Target, Antigen D from Listeria: MDRQLLKEKQIQLIFQLEQEENRFIRKRLIEELEYFEALGDREKGLLTAEQKLLILTPSEYREYKKTKSDVQISKLIGVSRSSLADWKRKKGLNRKKRQSVQREMIEVLAFHLDKSEEEIGSLPASAIECQYEAFVINESHN
Starting binder, a 63-residue minibinder: QFHLYEDIKKLKDDPEKGLKYVKEQYKILLENGDPDDDDYDDYELYYRIMIRILEKIIEQQKQ

Structure prediction before any mutation:
Amino acid sequence: MDRQLLKEKQIQLIFQLEQEENRFIRKRLIEELEYFEALGDREKGLLTAEQKLLILTPSEYREYKKTKSDVQISKLIGVSRSSLADWKRKKGLNRKKRQSVQREMIEVLAFHLDKSEEEIGSLPASAIECQYEAFVINESHN
Amino acid sequence: QFHLYEDIKKLKDDPEKGLKYVKEQYKILLENGDPDDDDYDDYELYYRIMIRILEKIIEQQKQ
């Protein structure tokens, strides 16, 4: 990419950031700015393996992951498999926590069905969602 | 914090307007959100469940 085009794109993203209030859109714009900065450093031949992982975004990784294994992704980027694994751990890509929305669904269902939260919470997430939907829809008619 | 049950009760008076709003917010999340953020999964679940429930309420109001 031409250096002038990189500069123009970065300026455009900064203007968009100054006007944007939605936090998800702002985060995307910041990630794009960081990406274009790393591209400028790449053009100077300065990228280490660490810098290659710095410019890799979780969003890019997930796009790759749709069609590629972690082995294929590490080769594509030019880093070791273990370096990619460490990057995933630092970015939190290797685990998920129970979310507060799901906890609310469990609490509402447990209360209205006269069951323990432990009993409801032991169900698969999709089952909790389906029961919650059915409960709320039934209440909206009554 | 998320108040799914209470928000549904507020939106059921005009569920088509609520659905339009929530669908737009869900689209913004999917197109611009980062699934690695701590609260992304909460927003995804919140909007997805809201959409499903509002769609069924609208469908049932046609009967």

The binder is meant to sit on a surface built from three target helices and a loop. Greasy target residues (F24, I25, V101, M105, V108, Y132, V136) lie among charged ones: basic K27, R28, R95, K97 and R98, and acidic E31, E104, E129 and E133. The starting binder covers them with the N-terminal end of its helix 1, an acidic loop and its long helix 3. Nothing here was measured in a laboratory: the structures are computed, and each effect is called by a structure prediction model's own judgement of the interface. In each mutant below, the parent is the best design so far.

## K9→Q with Y43→K

The first mutant changes two helix positions in the starting binder. K9, in helix 1, has no lasting contact with the target. Y43, at the start of helix 3, lays its ring against the target's R23 and F24.

Put simply, the pair is predicted to make this binder stick to the target more tightly, by a clear margin, so both substitutions are carried forward.

The modelled pose shifts. Q9 now grazes the target's V136 and E139, while K43 touches nothing consistently. Elsewhere, the binder's Y5 gains a hydrogen bond to E139, and D34 gains one to the backbone of D70. These new polar contacts may outweigh the lost tyrosine packing, but the two substitutions came together and neither can be credited alone.

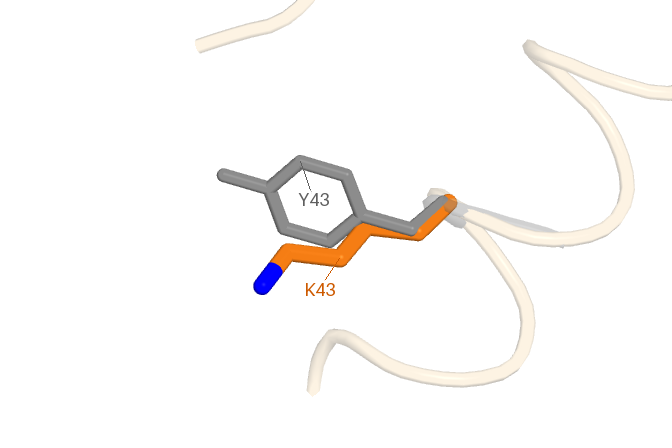
Y43→K, with the old side chain in gray and the new one in orange; target residues are blue in these close-ups, though none is near enough to be drawn here. Dashes in these pictures mark polar contacts in a single prediction; the text counts only contacts that most of the models share.

## D42→Y

D42 sits near the start of helix 3. Its side chain hydrogen-bonds to the target's S100, both side chain and backbone, and to the backbone of V101, and it also rests against R98 and Q99. The substitution replaces this small acid with a large aromatic ring.

D42→Y likely makes the binder a much looser one than the parent, by the model's estimate, and the parent stands.

The model finds no placement it trusts for Y42, so its new contacts cannot be read. The probable reason is the loss of the acid: tyrosine is far bulkier and has no carboxylate to satisfy the same cluster of hydrogen bonds.

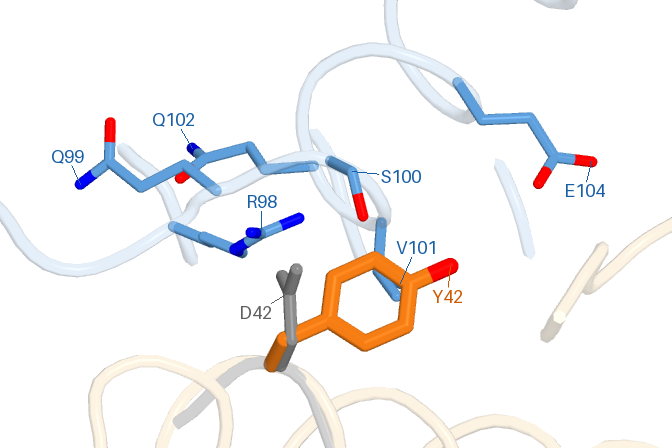
D42→Y near the target's R98, Q99, S100, V101, Q102 and E104.

## Y46→L

Y46, in helix 3, only brushes the target's V101. Leucine keeps the greasy character but gives up the ring and its hydroxyl.

The model says Y46→L weakens the interface with the target, plainly though not drastically. The parent is kept.

The binder now adopts a different pose, in which L46 lies against the target's L17 and R26. More contact at this position therefore accompanies a poorer prediction. Perhaps the leucine favors a greasy contact that suits the rest of the binder less well, but the contacts do not settle it.

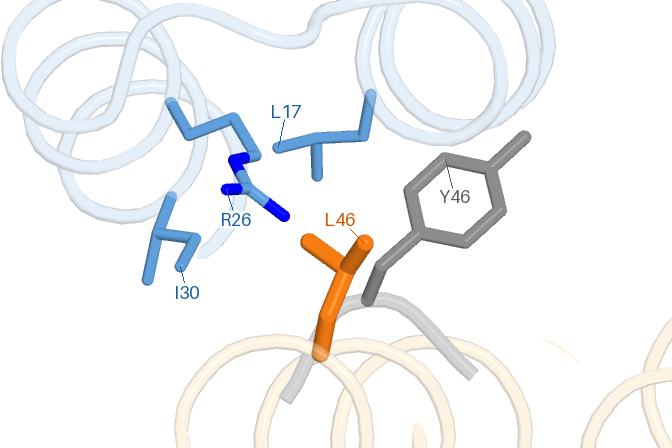
Y46→L near the target's L17, R26 and I30.

## Y46→F

The same tyrosine, with its light touch on the target's V101, now becomes phenylalanine. This is a much finer change, since the ring stays and only the hydroxyl goes.

Scoring of Y46→F against the target places it below the parent, a plain predicted loss, and it is not carried forward.

F46 has no lasting contact of its own, and the pose shifts. The binder's Y5 loses its packing on V108 and its backbone hydrogen bond to Y132, while D34 loses a salt bridge with R81. With the ring retained, the missing hydroxyl is the likely source, though the modelled contacts show no target partner for it.

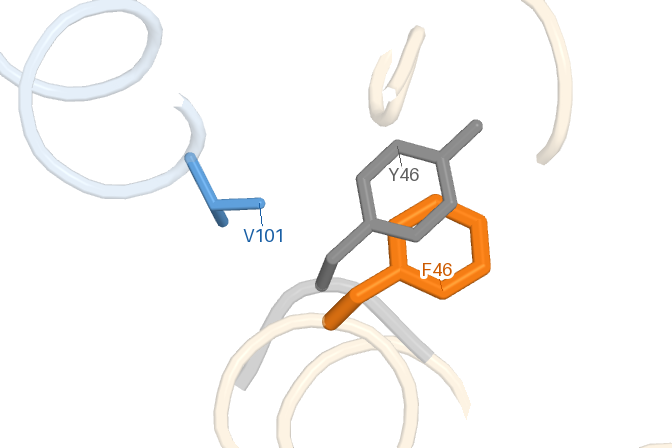
Y46→F near the target's V101.

## K12→Q with D36→F

K12, in helix 1, grazes the target's S140. D36, in the acidic loop before helix 3, forms a salt bridge with R81, although the like charge of D70 is also close. The mutant makes the first residue neutral and the second a greasy ring.

The verdict on K12→Q with D36→F is strongly reduced predicted binding, and the parent remains.

Neither new side chain is placed with confidence. Phenylalanine cannot form the salt bridge that D36 made, which may explain part of the loss, but the pair does not separate the two effects.

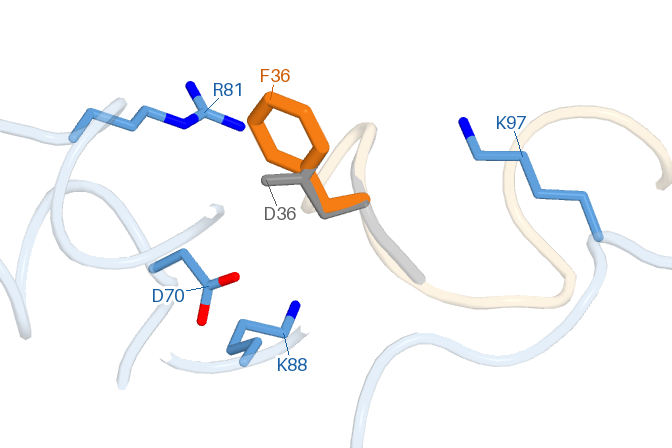
D36→F near the target's D70, R81, K88 and K97.

## D36→F with I57→T

Here D36, with its salt bridge to the target's R81, again becomes phenylalanine, this time alongside a change in helix 3. I57 there lightly touches S140, and threonine is smaller and more polar.

Put simply, this pair is predicted to make the binder stick to the target far less tightly. It is set aside.

Neither F36 nor T57 holds a steady contact. K12 gains a hydrogen bond to the backbone of V136, but Y5 loses its backbone bond to Y132, I8 its packing on V136, and D34 its salt bridge with R81. D36→F is common to two poor mutants, and losing an acid near basic residues would fit both, yet it has not been tested alone.

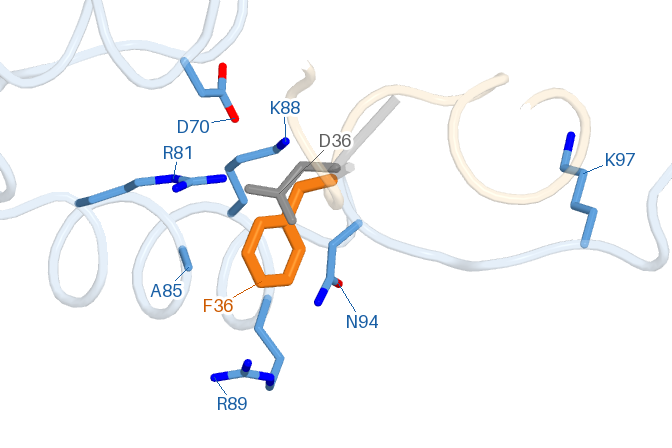
D36→F near the target's D70, R81, A85, K88, R89, N94 and K97.

## L45→Y with I49→Q

These two residues lie one turn apart on helix 3. L45 packs against the target's V101, Q102, M105 and E129, and I49 against E129, Y132 and E133. The mutant puts a larger ring at the first position and a polar amide at the second.

L45→Y with I49→Q likely makes a much looser binder than the parent, according to the model, so neither is adopted.

No reliable placement emerges for either side chain. A plausible reason is that the pair disturbs a greasy contact surface, with one residue too large and the other too polar, but their shares cannot be told apart.

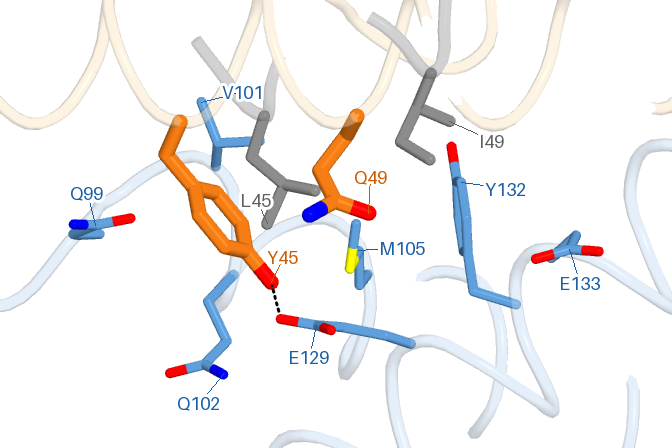
L45→Y and I49→Q near the target's Q99, V101, Q102, M105, E129, Y132 and E133.

## K56→G

K56, toward the end of helix 3, rests its long chain on the target's I137. Glycine removes the side chain altogether.

The model says K56→G strengthens the interface with the target, by a clear margin, and the substitution joins the parent.

G56 scarcely reaches I137. Elsewhere, I49 gains packing on M105, while Y5 loses its backbone hydrogen bond to Y132 and D38 a salt bridge with R95. On balance these contacts do not explain the gain, particularly as glycine usually loosens a helix. The most that can be inferred is that the charged lysine was not needed beside a greasy isoleucine.

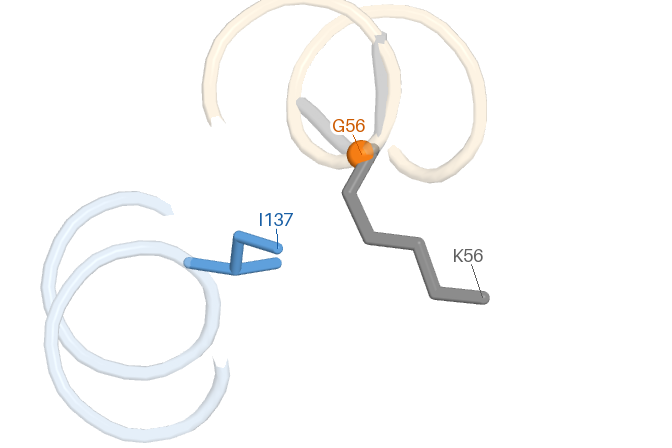
K56→G near the target's I137.

## I53→Q

I53 sits in the middle of the helix 3 contact surface, packed on the target's Y132, E133 and V136. Glutamine is of broadly similar length but ends in a polar amide.

Scoring of I53→Q against the target places it far below the parent, as a prediction, and the isoleucine stays.

The model cannot place Q53 with any certainty. The likely cause is polarity: an amide gives up water to sit against Y132 and V136 and gains little greasy contact in return. As a single substitution, this one can be held responsible for its result.

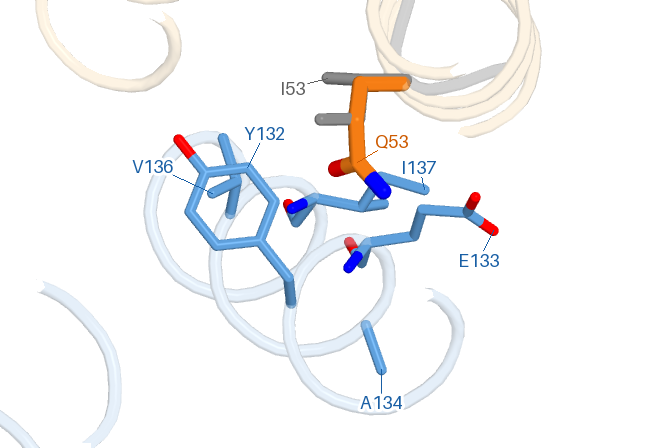
I53→Q near the target's Y132, E133, A134, V136 and I137.

## Y46→E

Position 46, where the parent's tyrosine skims the target's V101, now receives a negatively charged glutamate.

The verdict on Y46→E is greatly reduced predicted binding, and the parent is unchanged.

E46 still only skims V101. K12 gains a salt bridge with E139 and packing on S140, but L4 loses its packing on M105, and L45 loses M105 and Q102. A charge beside a greasy valine is a reasonable suspect. Leucine, phenylalanine and glutamate all score below tyrosine here, which suggests that the ring and its hydroxyl matter together.

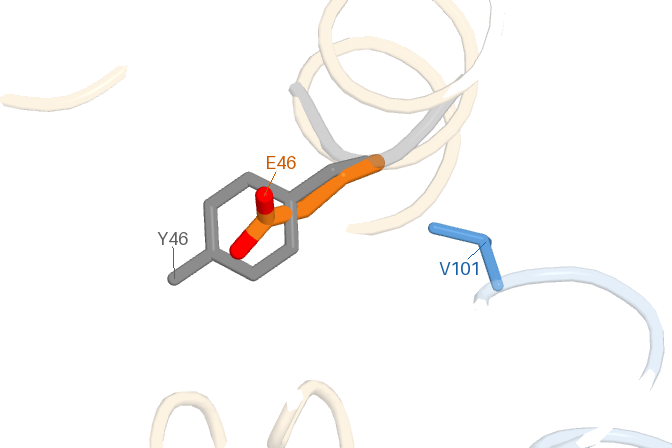
Y46→E near the target's V101.

## H3→M

H3 lies in the short stretch before helix 1 and packs against the target's R28. Methionine is flexible and greasy, without the polar ring.

Put simply, H3→M is predicted to make this binder stick to the target much less tightly, so histidine is retained.

The position of M3 is too uncertain to read any contacts. The loss probably reflects the missing polar ring, since methionine offers a charged arginine little beyond greasy contact.

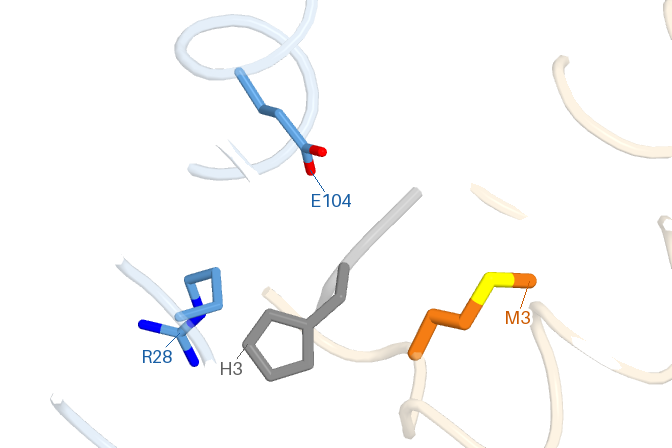
H3→M near the target's R28 and E104.

## F2→S with L4→N

F2 packs on the target's V101. L4, at the start of helix 1, packs on M105 and Y132, and its backbone hydrogen-bonds to E104. Both become small or medium polar residues.

F2→S with L4→N likely makes a far looser binder than the parent, in the model's view, and both are dropped.

Neither S2 nor N4 has a dependable modelled position. Removing two greasy side chains from greasy target neighbors is the natural explanation, though the pair leaves open which loss matters more.

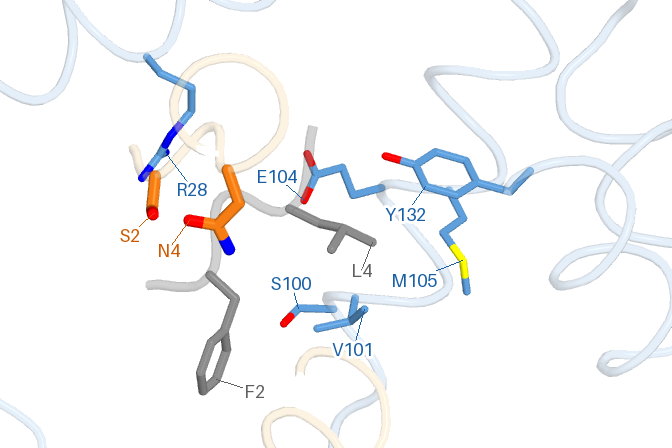
F2→S and L4→N near the target's R28, S100, V101, E104, M105 and Y132.

## H3→F

The histidine that packs on the target's R28 is replaced by phenylalanine, which keeps a ring but not its polar nitrogens.

The model says H3→F weakens the interface with the target severely. Histidine stays in the parent.

F3 has no trustworthy placement. Because phenylalanine preserves the aromatic ring, aromaticity alone seems insufficient; as with methionine, the polar character of histidine is the likely loss.

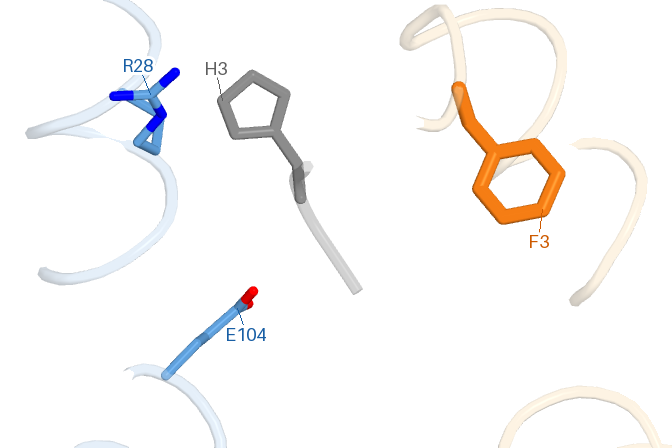
H3→F near the target's R28 and E104.

## H3→F with I49→Q

This mutant combines the phenylalanine at position 3, next to the target's R28, with glutamine at position 49. In the parent, I49 packs on M105, E129, Y132 and E133.

Scoring of H3→F with I49→Q against the target places it far below the parent, as a prediction, and neither is taken up.

Again the new side chains cannot be located reliably. H3→F is predicted to be very damaging alone, so it could account for this result by itself. A polar amide is also a doubtful match for M105 and Y132, but I49→Q has appeared only in pairs.

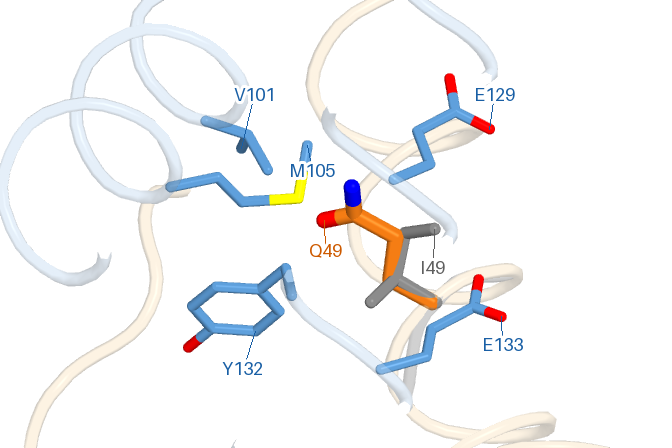
I49→Q near the target's V101, M105, E129, Y132 and E133.

## E6→M

E6, in the first turns of helix 1, lightly touches the target's R28 and E104, one of opposite charge and one of like charge. Methionine removes the charge but remains long.

The verdict on E6→M is heavily reduced predicted binding, and glutamate remains in the parent.

M6 is not placed with confidence. A long, greasy chain may simply fit poorly at this spot, although no contact can be cited as proof.

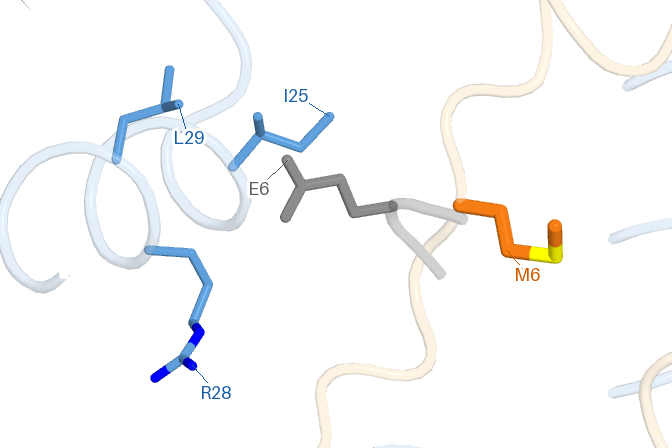
E6→M near the target's I25, R28 and L29.

## E6→A

The same glutamate, touching R28 and E104 only lightly, becomes alanine, which is uncharged and very short.

Put simply, E6→A is predicted to make this binder stick to the target more tightly, by a clear margin, and it enters the parent.

A6 packs on the target's I25 and R28. Y5 gains packing on H112 and a backbone hydrogen bond to Y132, while D42 loses its packing on S100. Size is the likely key: both methionine and alanine remove the charge, but only the short side chain is predicted to help.

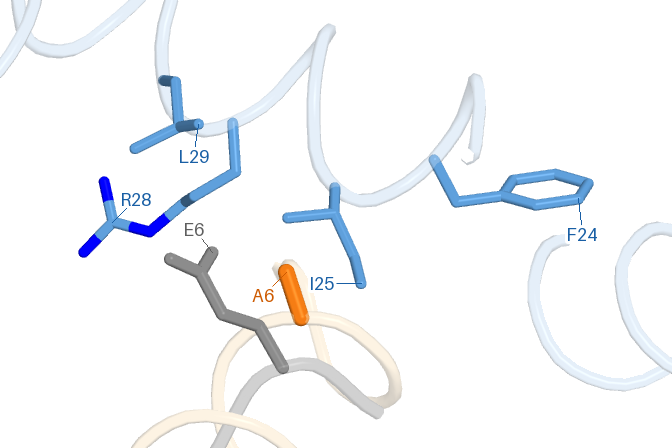
E6→A near the target's F24, I25, R28 and L29.

## D38→N

D38, in the acidic loop, lightly touches the target's G92, L93, N94 and R95. Asparagine is nearly the same size but neutral.

D38→N likely makes the binder a looser one than the parent, a plain predicted loss, so aspartate is kept.

N38 just reaches R98. D42 regains packing on S100, but Y5 loses H112 and its backbone bond to Y132. With size almost unchanged, the lost negative charge near a basic stretch of the target is the probable reason.

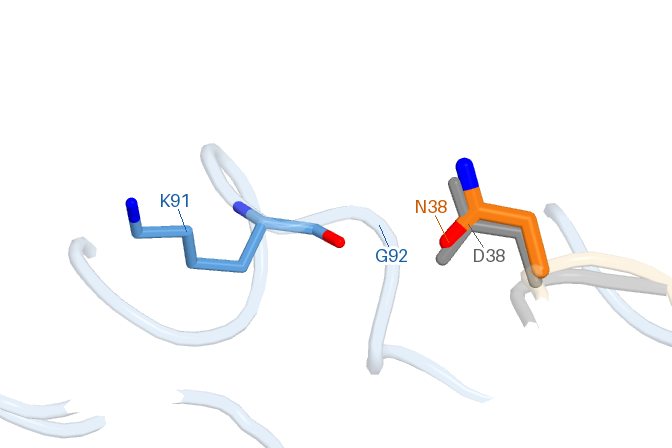
D38→N near the target's K91 and G92.

## The best design

The best design is the parent of that last mutant, carrying E6→A, K9→Q, Y43→K and K56→G. It is predicted to bind far better than the starting binder, with an interface modelled confidently.

Final binder: QFHLYADIQKLKDDPEKGLKYVKEQYKILLENGDPDDDDYDDKELYYRIMIRILEGIIEQQKQ

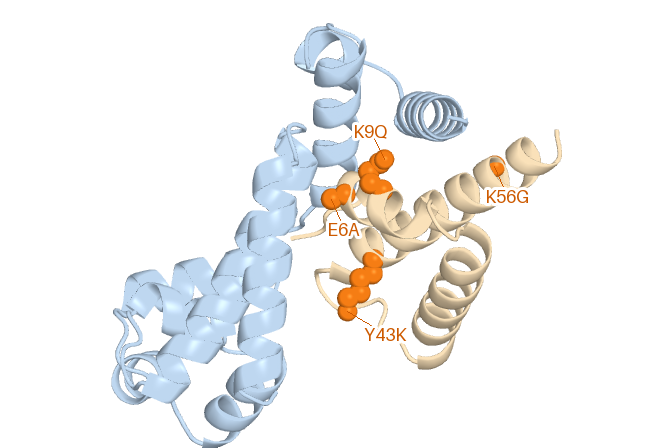
The whole final complex, with the target in pale blue, the binder in pale orange and the side chains that differ from the start as orange spheres.

## What this target wants from a binder

The predictions favor a greasy strip on helix 3. L45, I49 and I53 face the target's V101, M105, Y132 and V136, and a polar amide there, or a bulkier ring at 45, is best avoided; the evidence is firmest at 53, which was tested alone. R48 and R52, never varied, flank the strip with salt bridges to E129 and E133. F2 and L4 extend the greasy contact to V101, M105 and Y132, though they were tested only together.

Around this core, specific polar groups appear to matter. Position 42 wants a small acid for S100 and V101, and position 3 a histidine beside R28, not a purely greasy side chain. Position 38 favors a negative charge, as position 36 may too, near the target's basic residues. Position 46 favors tyrosine over every alternative tried, despite its slight contact.

Finally, bigger is not always better. Position 6 favors alanine over a long side chain, and position 56 tolerates losing its side chain entirely, for reasons the contacts leave unclear. Glutamine at 9 and lysine at 43 are favored as a pair, with their separate merits unknown.